Engineer: The target is a bacterial ABM domain-containing protein.

Target sequence: MILRLWRTRIVLARESEYQRFANERSLPMFRSQSGFLGLYFSGSGEERVVVTVWTSGSAAEALEVSPTYLSTVAAIQEQGFLRPPQSVEVLEIQGTTFPT

Starting minibinder: GDLVKAIKRLFRRILEEAKKGNIDPKAFFYFLKYLLKAASSAGSPKEKRRIARIFRSAMKILRKHFSQEVVTEFIRQLAKQ

Structure prediction before any mutation:
């Protein structure tokens, strides 16, 4: 399984707009992707991290060229609440556990 | 196969010009656009995956060499396809 970390800073005063976009636009986009397993919307202060989980490296790579992904990235950038830097990290999940 | 080799050759040429300080944003944009078309028409999942990996690498280079404003405009134009 693959862990993908998208990082950005945001204009903190507009945090509610960011979260609304995440829930209403980004989440449906990710759910439409083949091999998508789940996500966390996370952050602290001005930092935001979208953590997505994928069945394979092929699934995570296919996201990068997806028309719906590129459209969503363009749309969130047009909102004006993102601040640099932005980055993507792709990691292999080597283990997981959750409390019962 | 031959398509991925051609793409890698073109990408290497773009990187060589960038190292010389000859970064042509238009050439870089058309390369990214070509990659998206190549990925959509790929003959196999393996070929599509290799093209998508090159696209991701090209986007990292784009972000390193261009301002966020230029990168934002590139993504906006790519999304219009």
């Amino acid at each position: 399984m693959i862990l993908r970390l998208w990082r950005t800073r945001i204009v903190l005063a507009r945090e509610s707009e960011y979260q609304r976009f995440a829930n209403e636009r980004s989440l449906p986009m990710f759910r439409s992707q083949s091999g998508f397993l789940g996500l966390y919307f996370s952050g602290s202060g001005e930092e935001r991290v979208v953590v997505t989980v994928w069945t394979s490296g092929s699934a995570a790579e296919a996201l990068e060229v997806s028309p719906t992904y590129l459209s969503t990235v363009a749309a969130i950038q047009e909102q004006g609440f993102l601040r640099p830097p932005q980055s993507v990290e792709v990691l292999e999940i080597q283990g997981t556990t959750f409390p019962t | 196969g031959d398509l991925v080799k051609a793409i890698k050759r073109l990408f290497r040429r773009i990187l060589e010009e960038a190292k010389k300080g000859n970064i042509d944003p238009k050439a870089f944009f058309y390369f990214l656009k070509y990659l998206l078309k190549a990925a959509s028409s790929a003959g196999s999942p393996k070929e599509k995956r290799r093209i998508a990996r090159i696209f991701r690498s090209a986007m990292k280079i784009l972000r390193k060499h261009f301002s966020q404003e230029v990168v934002t405009e590139f993504i906006r134009q790519l999304a219009k396809q």

Analyst: Every structure and effect on binding here is computed, not measured.

Engineer: What does I75V, in the binder's fourth helix, do?

Analyst: Predicted affinity is about the same, so the starting design stays as the parent sequence. Valine is one carbon smaller, but neither version has a reliable placement on the target from which to read contacts.

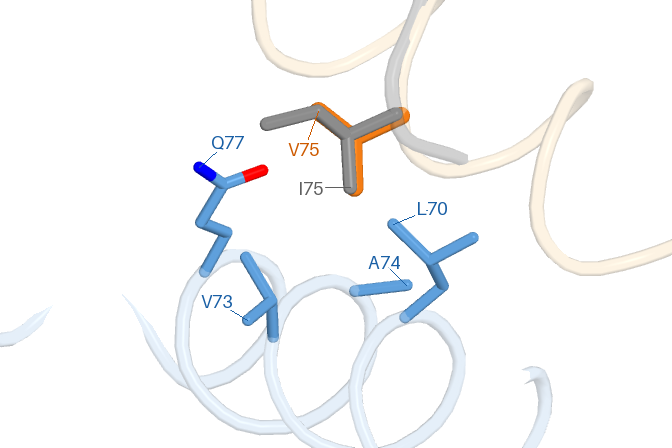
Binder edit I75V, with the old side chain gray, the new one orange, and target L70, V73, A74 and Q77 blue. Dashes in these pictures mark polar contacts in a single prediction; a bond that most other predictions lack is treated as absent in the text.

Engineer: What about R49W+F55L+R63K+I75M, across helices 3 and 4?

Analyst: That is predicted to bind worse. The binder's position remains uncertain, and no single edit can be blamed.

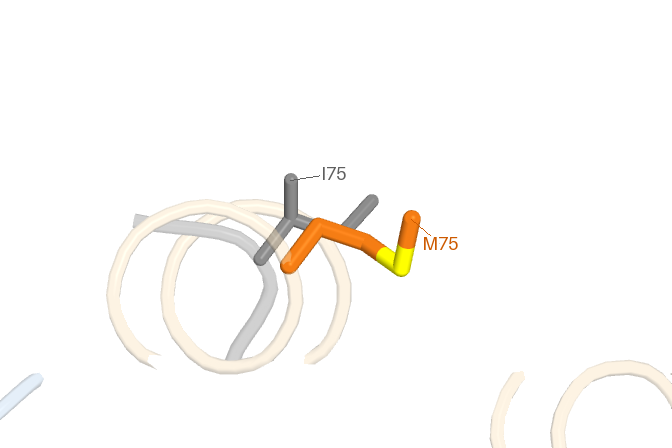
I75M, with the old binder laid onto the new pose and no target residue near enough to draw.

Engineer: And A52Y, in helix 3?

Analyst: It is expected to hurt. Tyrosine is much bulkier than alanine, but there are no dependable contacts to explain the result.

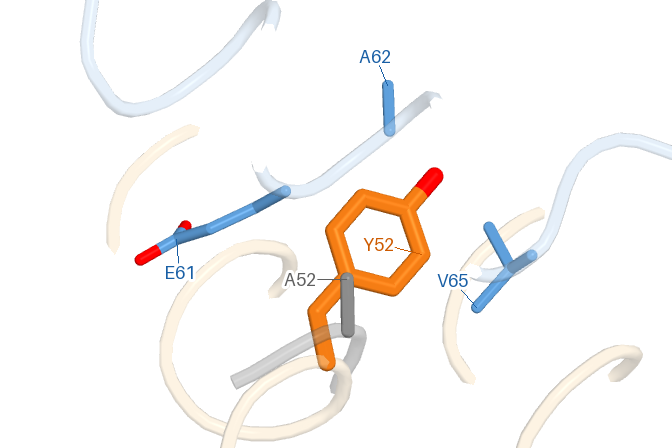
A52Y beside target E61, A62 and V65.

Engineer: How does A39R+R56E fare?

Analyst: Predicted affinity is lower. Helix 2 gains a positive charge and a charge on helix 3 is reversed, while the binder still finds no clear site.

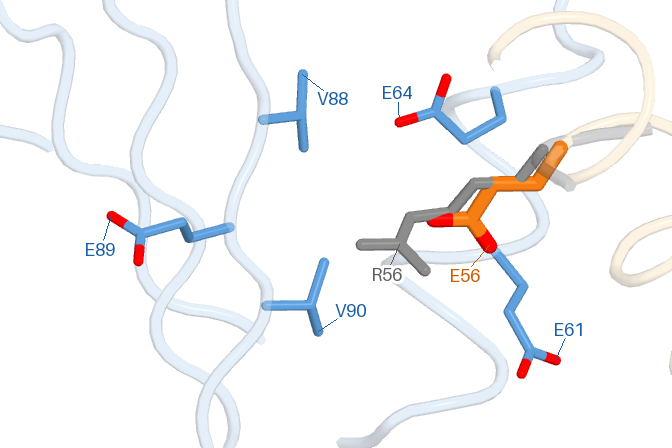
R56E with target E61, E64 and V88.

Engineer: What happens with L36E, in helix 2?

Analyst: It is predicted to diminish binding. A carboxylate is costlier to bury than leucine, which may matter, though neither model is firm enough to tell.

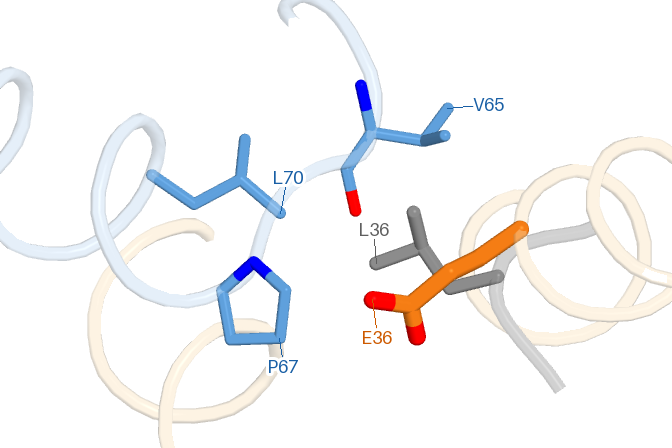
L36E near target V65, P67 and L70.

Engineer: And F55I+R56A, neighbors in helix 3?

Analyst: This variant is predicted to bind more weakly. It gives up an aromatic ring and a positive charge, and its docking stays unresolved.

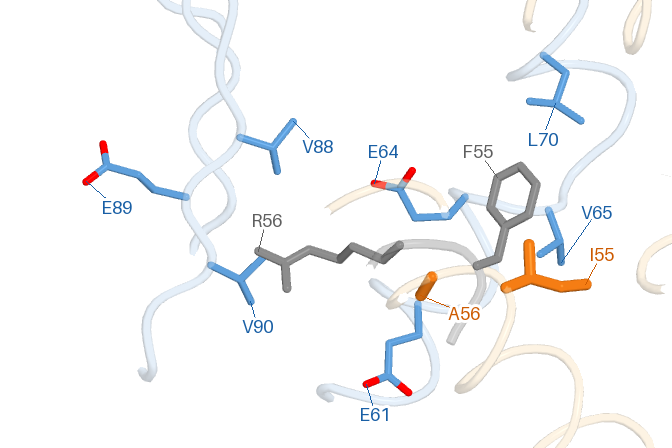
F55I+R56A with target E61, E64, V65 and L70.

Engineer: What about F55L+R63F, in the same helix?

Analyst: The pair is expected to hurt, again without trustworthy contacts. Every round replacing binder F55 so far fares worse, but none isolates that edit.

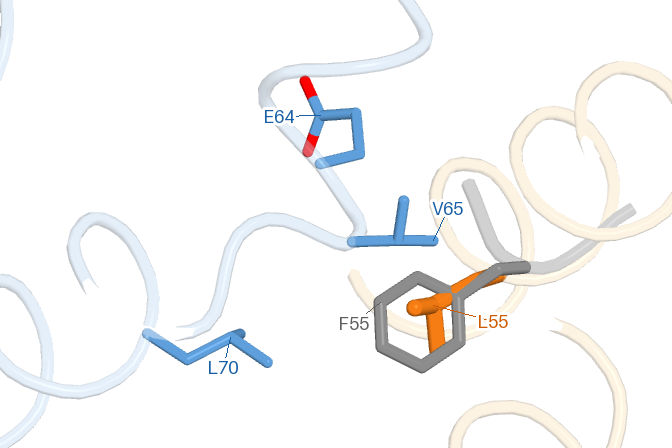
F55L beside target E64, V65 and L70.

Engineer: What does M59R do in helix 3?

Analyst: It is predicted to boost binding and enters the parent sequence. With methionine the placement is uncertain; now the binder docks, and arginine forms a salt bridge with target E64. That charge pair plausibly fixes its orientation.

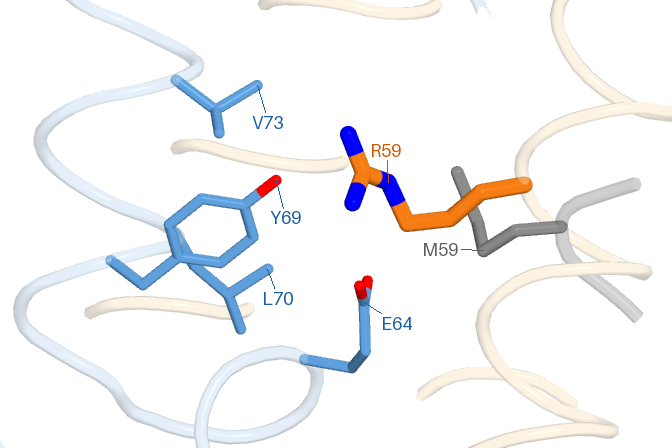
M59R with target E64, Y69, L70 and V73.

Engineer: How about T72E, in helix 4?

Analyst: Predicted affinity is far lower. The threonine rests against target A74 and E78, whereas the variant has no settled placement. Repulsion between the new glutamate and target E78 is a likely cause.

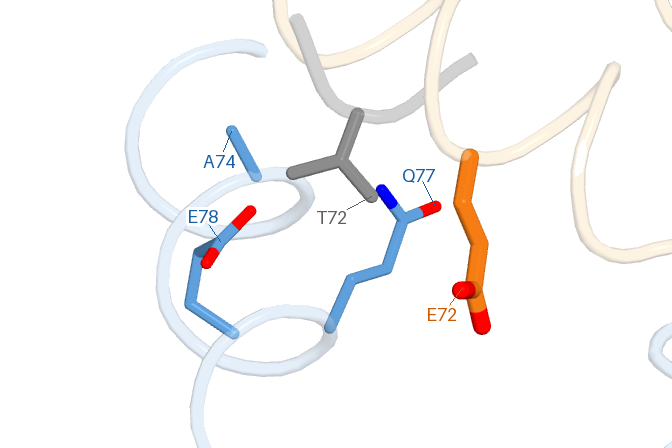
T72E near target A74, Q77 and E78.

Engineer: And L36V+A52K?

Analyst: It is predicted to bind far worse. In the parent sequence, L36 lies against target V65 and L70, and A52 against target E61 and V65. Docking becomes unreliable, perhaps because valine falls short or lysine crowds a tight spot.

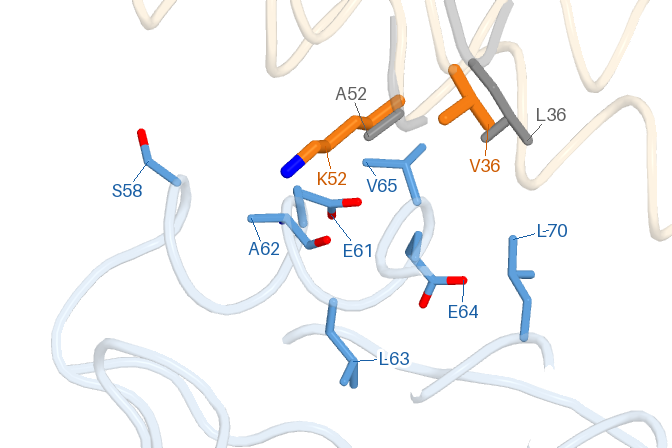
L36V+A52K laid onto the earlier pose, with target E61, V65 and L70.

Engineer: What comes of K48H+R76Q, in helices 3 and 4?

Analyst: That is expected to hurt badly. Binder K48 only grazes target V65, but R76 makes a salt bridge with target E78. Losing that charge pair may be why the placement dissolves, though the edits are not separated.

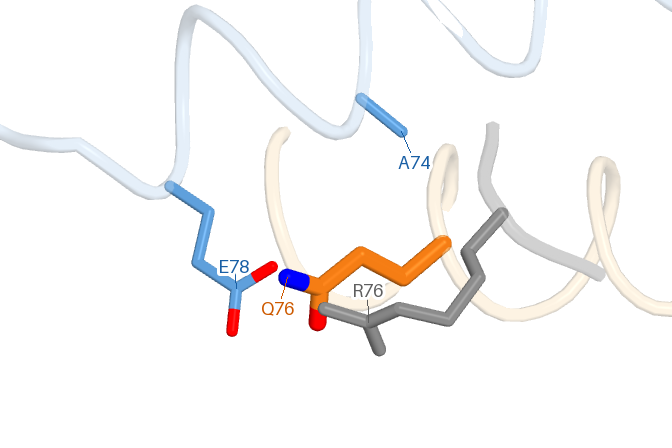
R76Q beside target A74 and E78.

Engineer: And A52R+R76W?

Analyst: It is predicted to diminish binding sharply, leaving no clear docking. Tryptophan cannot replace the salt bridge to target E78, and arginine may not fit where alanine meets target E61 and V65. Either could be responsible.

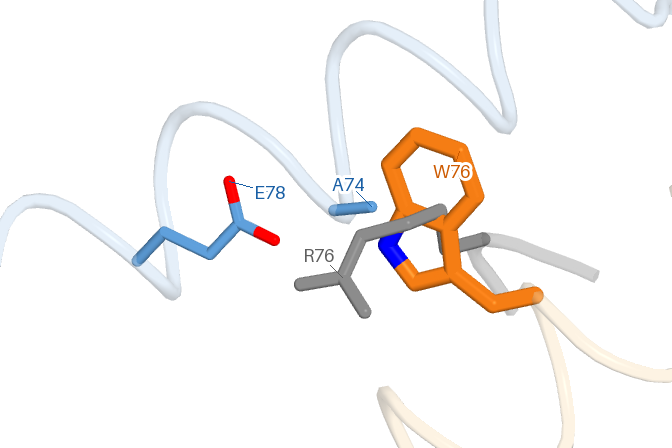
R76W laid onto the earlier pose, with target A74 and E78.

Engineer: What about K48L, in helix 3?

Analyst: Predicted affinity is higher, and the edit is kept. Lysine brushes target V65; leucine brushes both A62 and V65. A nonpolar side chain may suit those nonpolar neighbors, although such light contacts explain little.

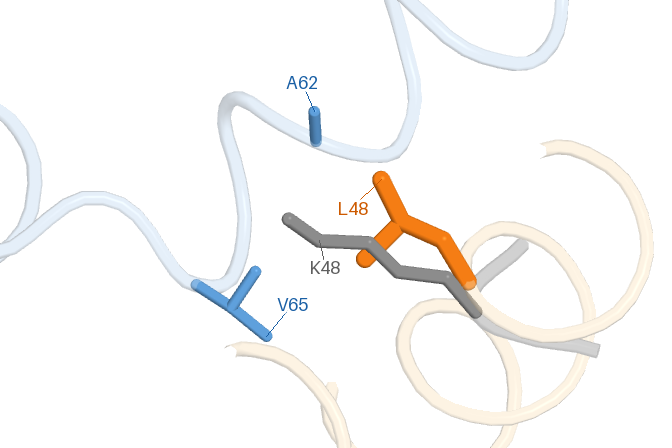
K48L near target A62 and V65.

Engineer: How does T72H fare?

Analyst: This variant is predicted to bind much more weakly. Threonine's fit against target A74 and E78 gives way to an uncertain placement. Since histidine and glutamate both fare poorly, size or shape may matter here beyond charge.

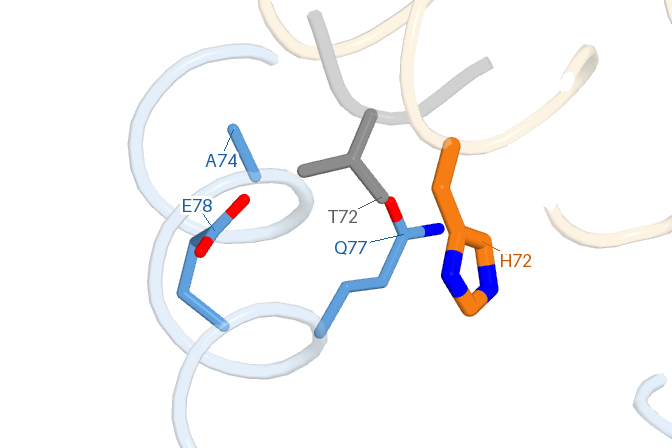
T72H with target A74, Q77 and E78.

Engineer: And A39P, in helix 2?

Analyst: It is expected to hurt greatly. Alanine sits against target V65, and with proline the docking is lost. Proline lacks the backbone NH for a helical hydrogen bond, so it probably distorts this segment.

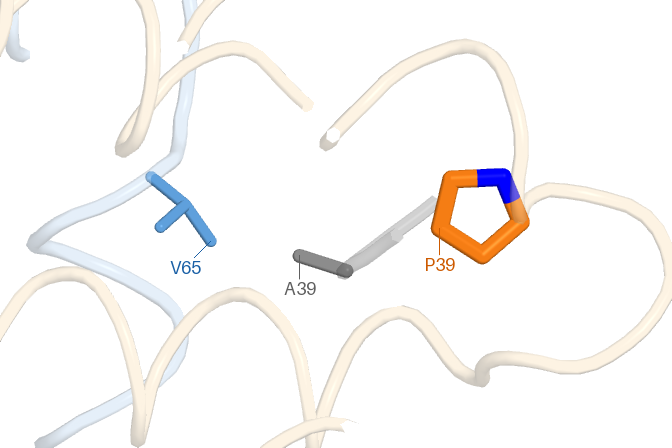
A39P laid onto the earlier pose, beside target V65.

Engineer: What does S40R+P45E do, in helices 2 and 3?

Analyst: It is predicted to bind better, and both edits carry forward. Binder S40 has no steady contact, while arginine just reaches target P67. At binder position 45, a backbone hydrogen bond with target S58 gives way to a glutamate that both hydrogen-bonds to that serine and rests against it. Either added contact could contribute.

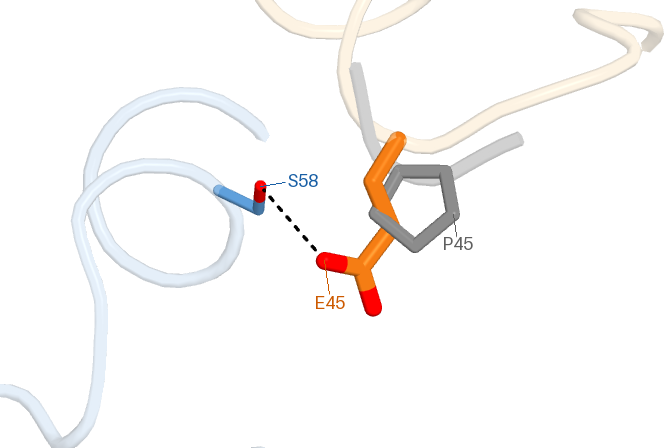
P45E beside target S58.

Engineer: What about S57D+R63I+T72V+Q77E, across helices 3 and 4?

Analyst: Together they are predicted to boost binding, giving a new parent sequence. Binder position 63 shifts its light contact from target Q86 to Q77. Binder V72 lies against target Q77 and E78, where threonine meets A74 and E78. Valine keeps threonine's compact, branched shape and may suit the carbon stems of those polar side chains, but its share is not isolated.

Binder positions 57 and 77 make no lasting contact before or after. Elsewhere, binder Q68 gains a hydrogen bond to the backbone of target E78, and binder A39 loses contact with target V65.

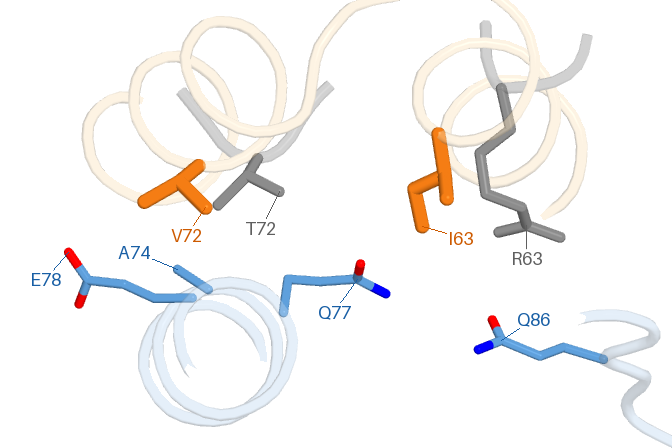
R63I+T72V with target A74, Q77, E78 and Q86.

Engineer: And F55Y+R56H+Q68N+V72Q, in those same helices?

Analyst: Predicted affinity is much lower, with no dependable placement. Binder F55 sits against target E64, V65 and L70, and binder R56 forms salt bridges with target E61 and E64. Binder Q68 hydrogen-bonds to the backbone of target Q77 and E78, the residues binder V72 leans on. A buried hydroxyl, a lost charge, a shorter amide or a longer side chain could each disrupt this.

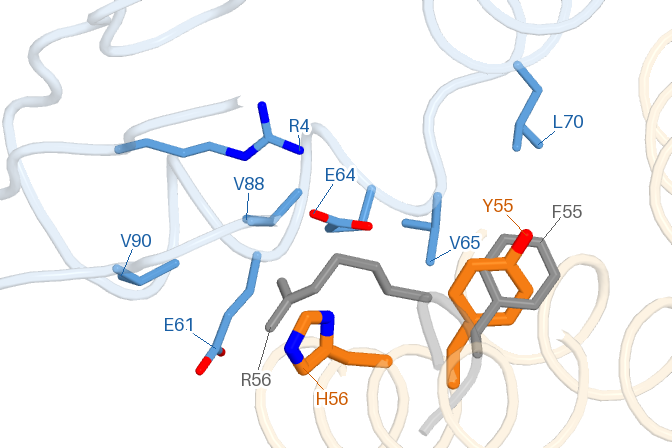
F55Y+R56H with target E61, E64, V65, L70 and V88.

Engineer: What happens with R49I+D57A, in helix 3?

Analyst: It is predicted to bind more tightly, and both edits stay. Isoleucine covers target G57, S58 and E61, as arginine does, and binder position 57 still has no steady partner.

Elsewhere, binder A39 regains target V65, and binder K60 hydrogen-bonds to the backbone of target Q86. However, binder E45 loses its hydrogen bond to target S58, and binder R56 nears the similarly charged target R4. These mixed shifts do not clearly explain the gain.

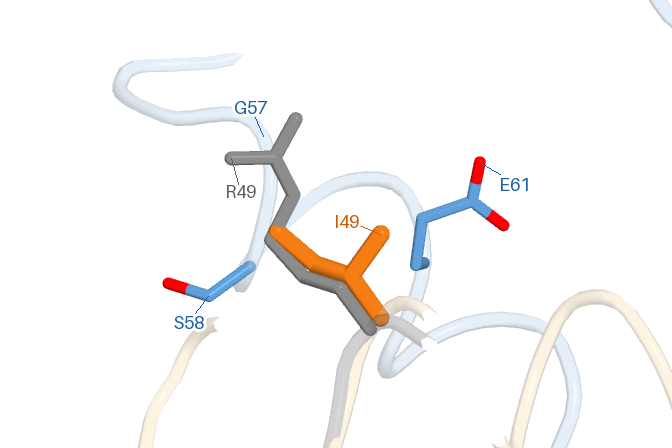
R49I beside target G57, S58 and E61.

Engineer: Which design comes out best overall?

Analyst: That one, carrying S40R+P45E+K48L+R49I+S57A+M59R+R63I+T72V+Q77E. It is predicted to bind far better than the start, with a confidently modelled interface.

Final sequence: GDLVKAIKRLFRRILEEAKKGNIDPKAFFYFLKYLLKAARSAGSEKELIRIARIFRAARKILIKHFSQEVVVEFIRELAKQ

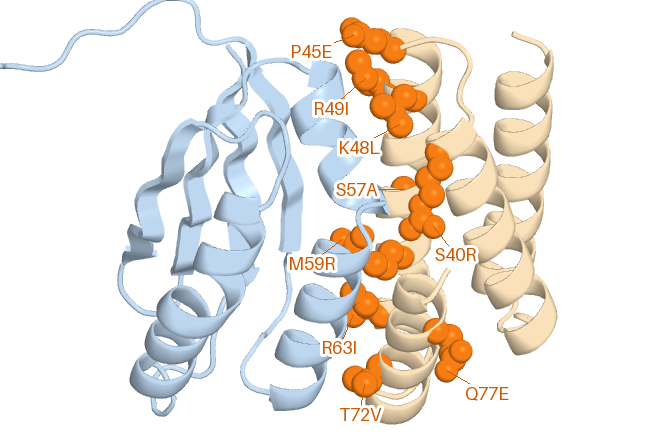
The final complex, with the target pale blue, the binder pale orange and side chains that differ from the start as orange spheres.

Engineer: So what does this target want from a binder?

Analyst: The predictions favor arginines facing its glutamates: binder R53 and R56 at target E61, binder R56 and R59 at target E64, and binder R76 at target E78. Of these, only R59 is supported by a single edit.

They also favor nonpolar side chains over the target's helical surface. Binder L36 and F55 cover target V65 and L70, binder I75 covers target L70, V73 and A74, and binder I49 and I63 lie against target S58 and Q77, respectively. Close approaches seem to need compact residues: alanine at binder positions 39 and 52, and valine or threonine at 72. Binder R40, K60 and Q68 add hydrogen bonds to the target's backbone.

On the binder, the predictions argue against glutamate at 36, proline at 39, and larger side chains at 52 or 72. Replacing F55, R56 or R76 also looks unfavorable, though that evidence comes only from combined edits.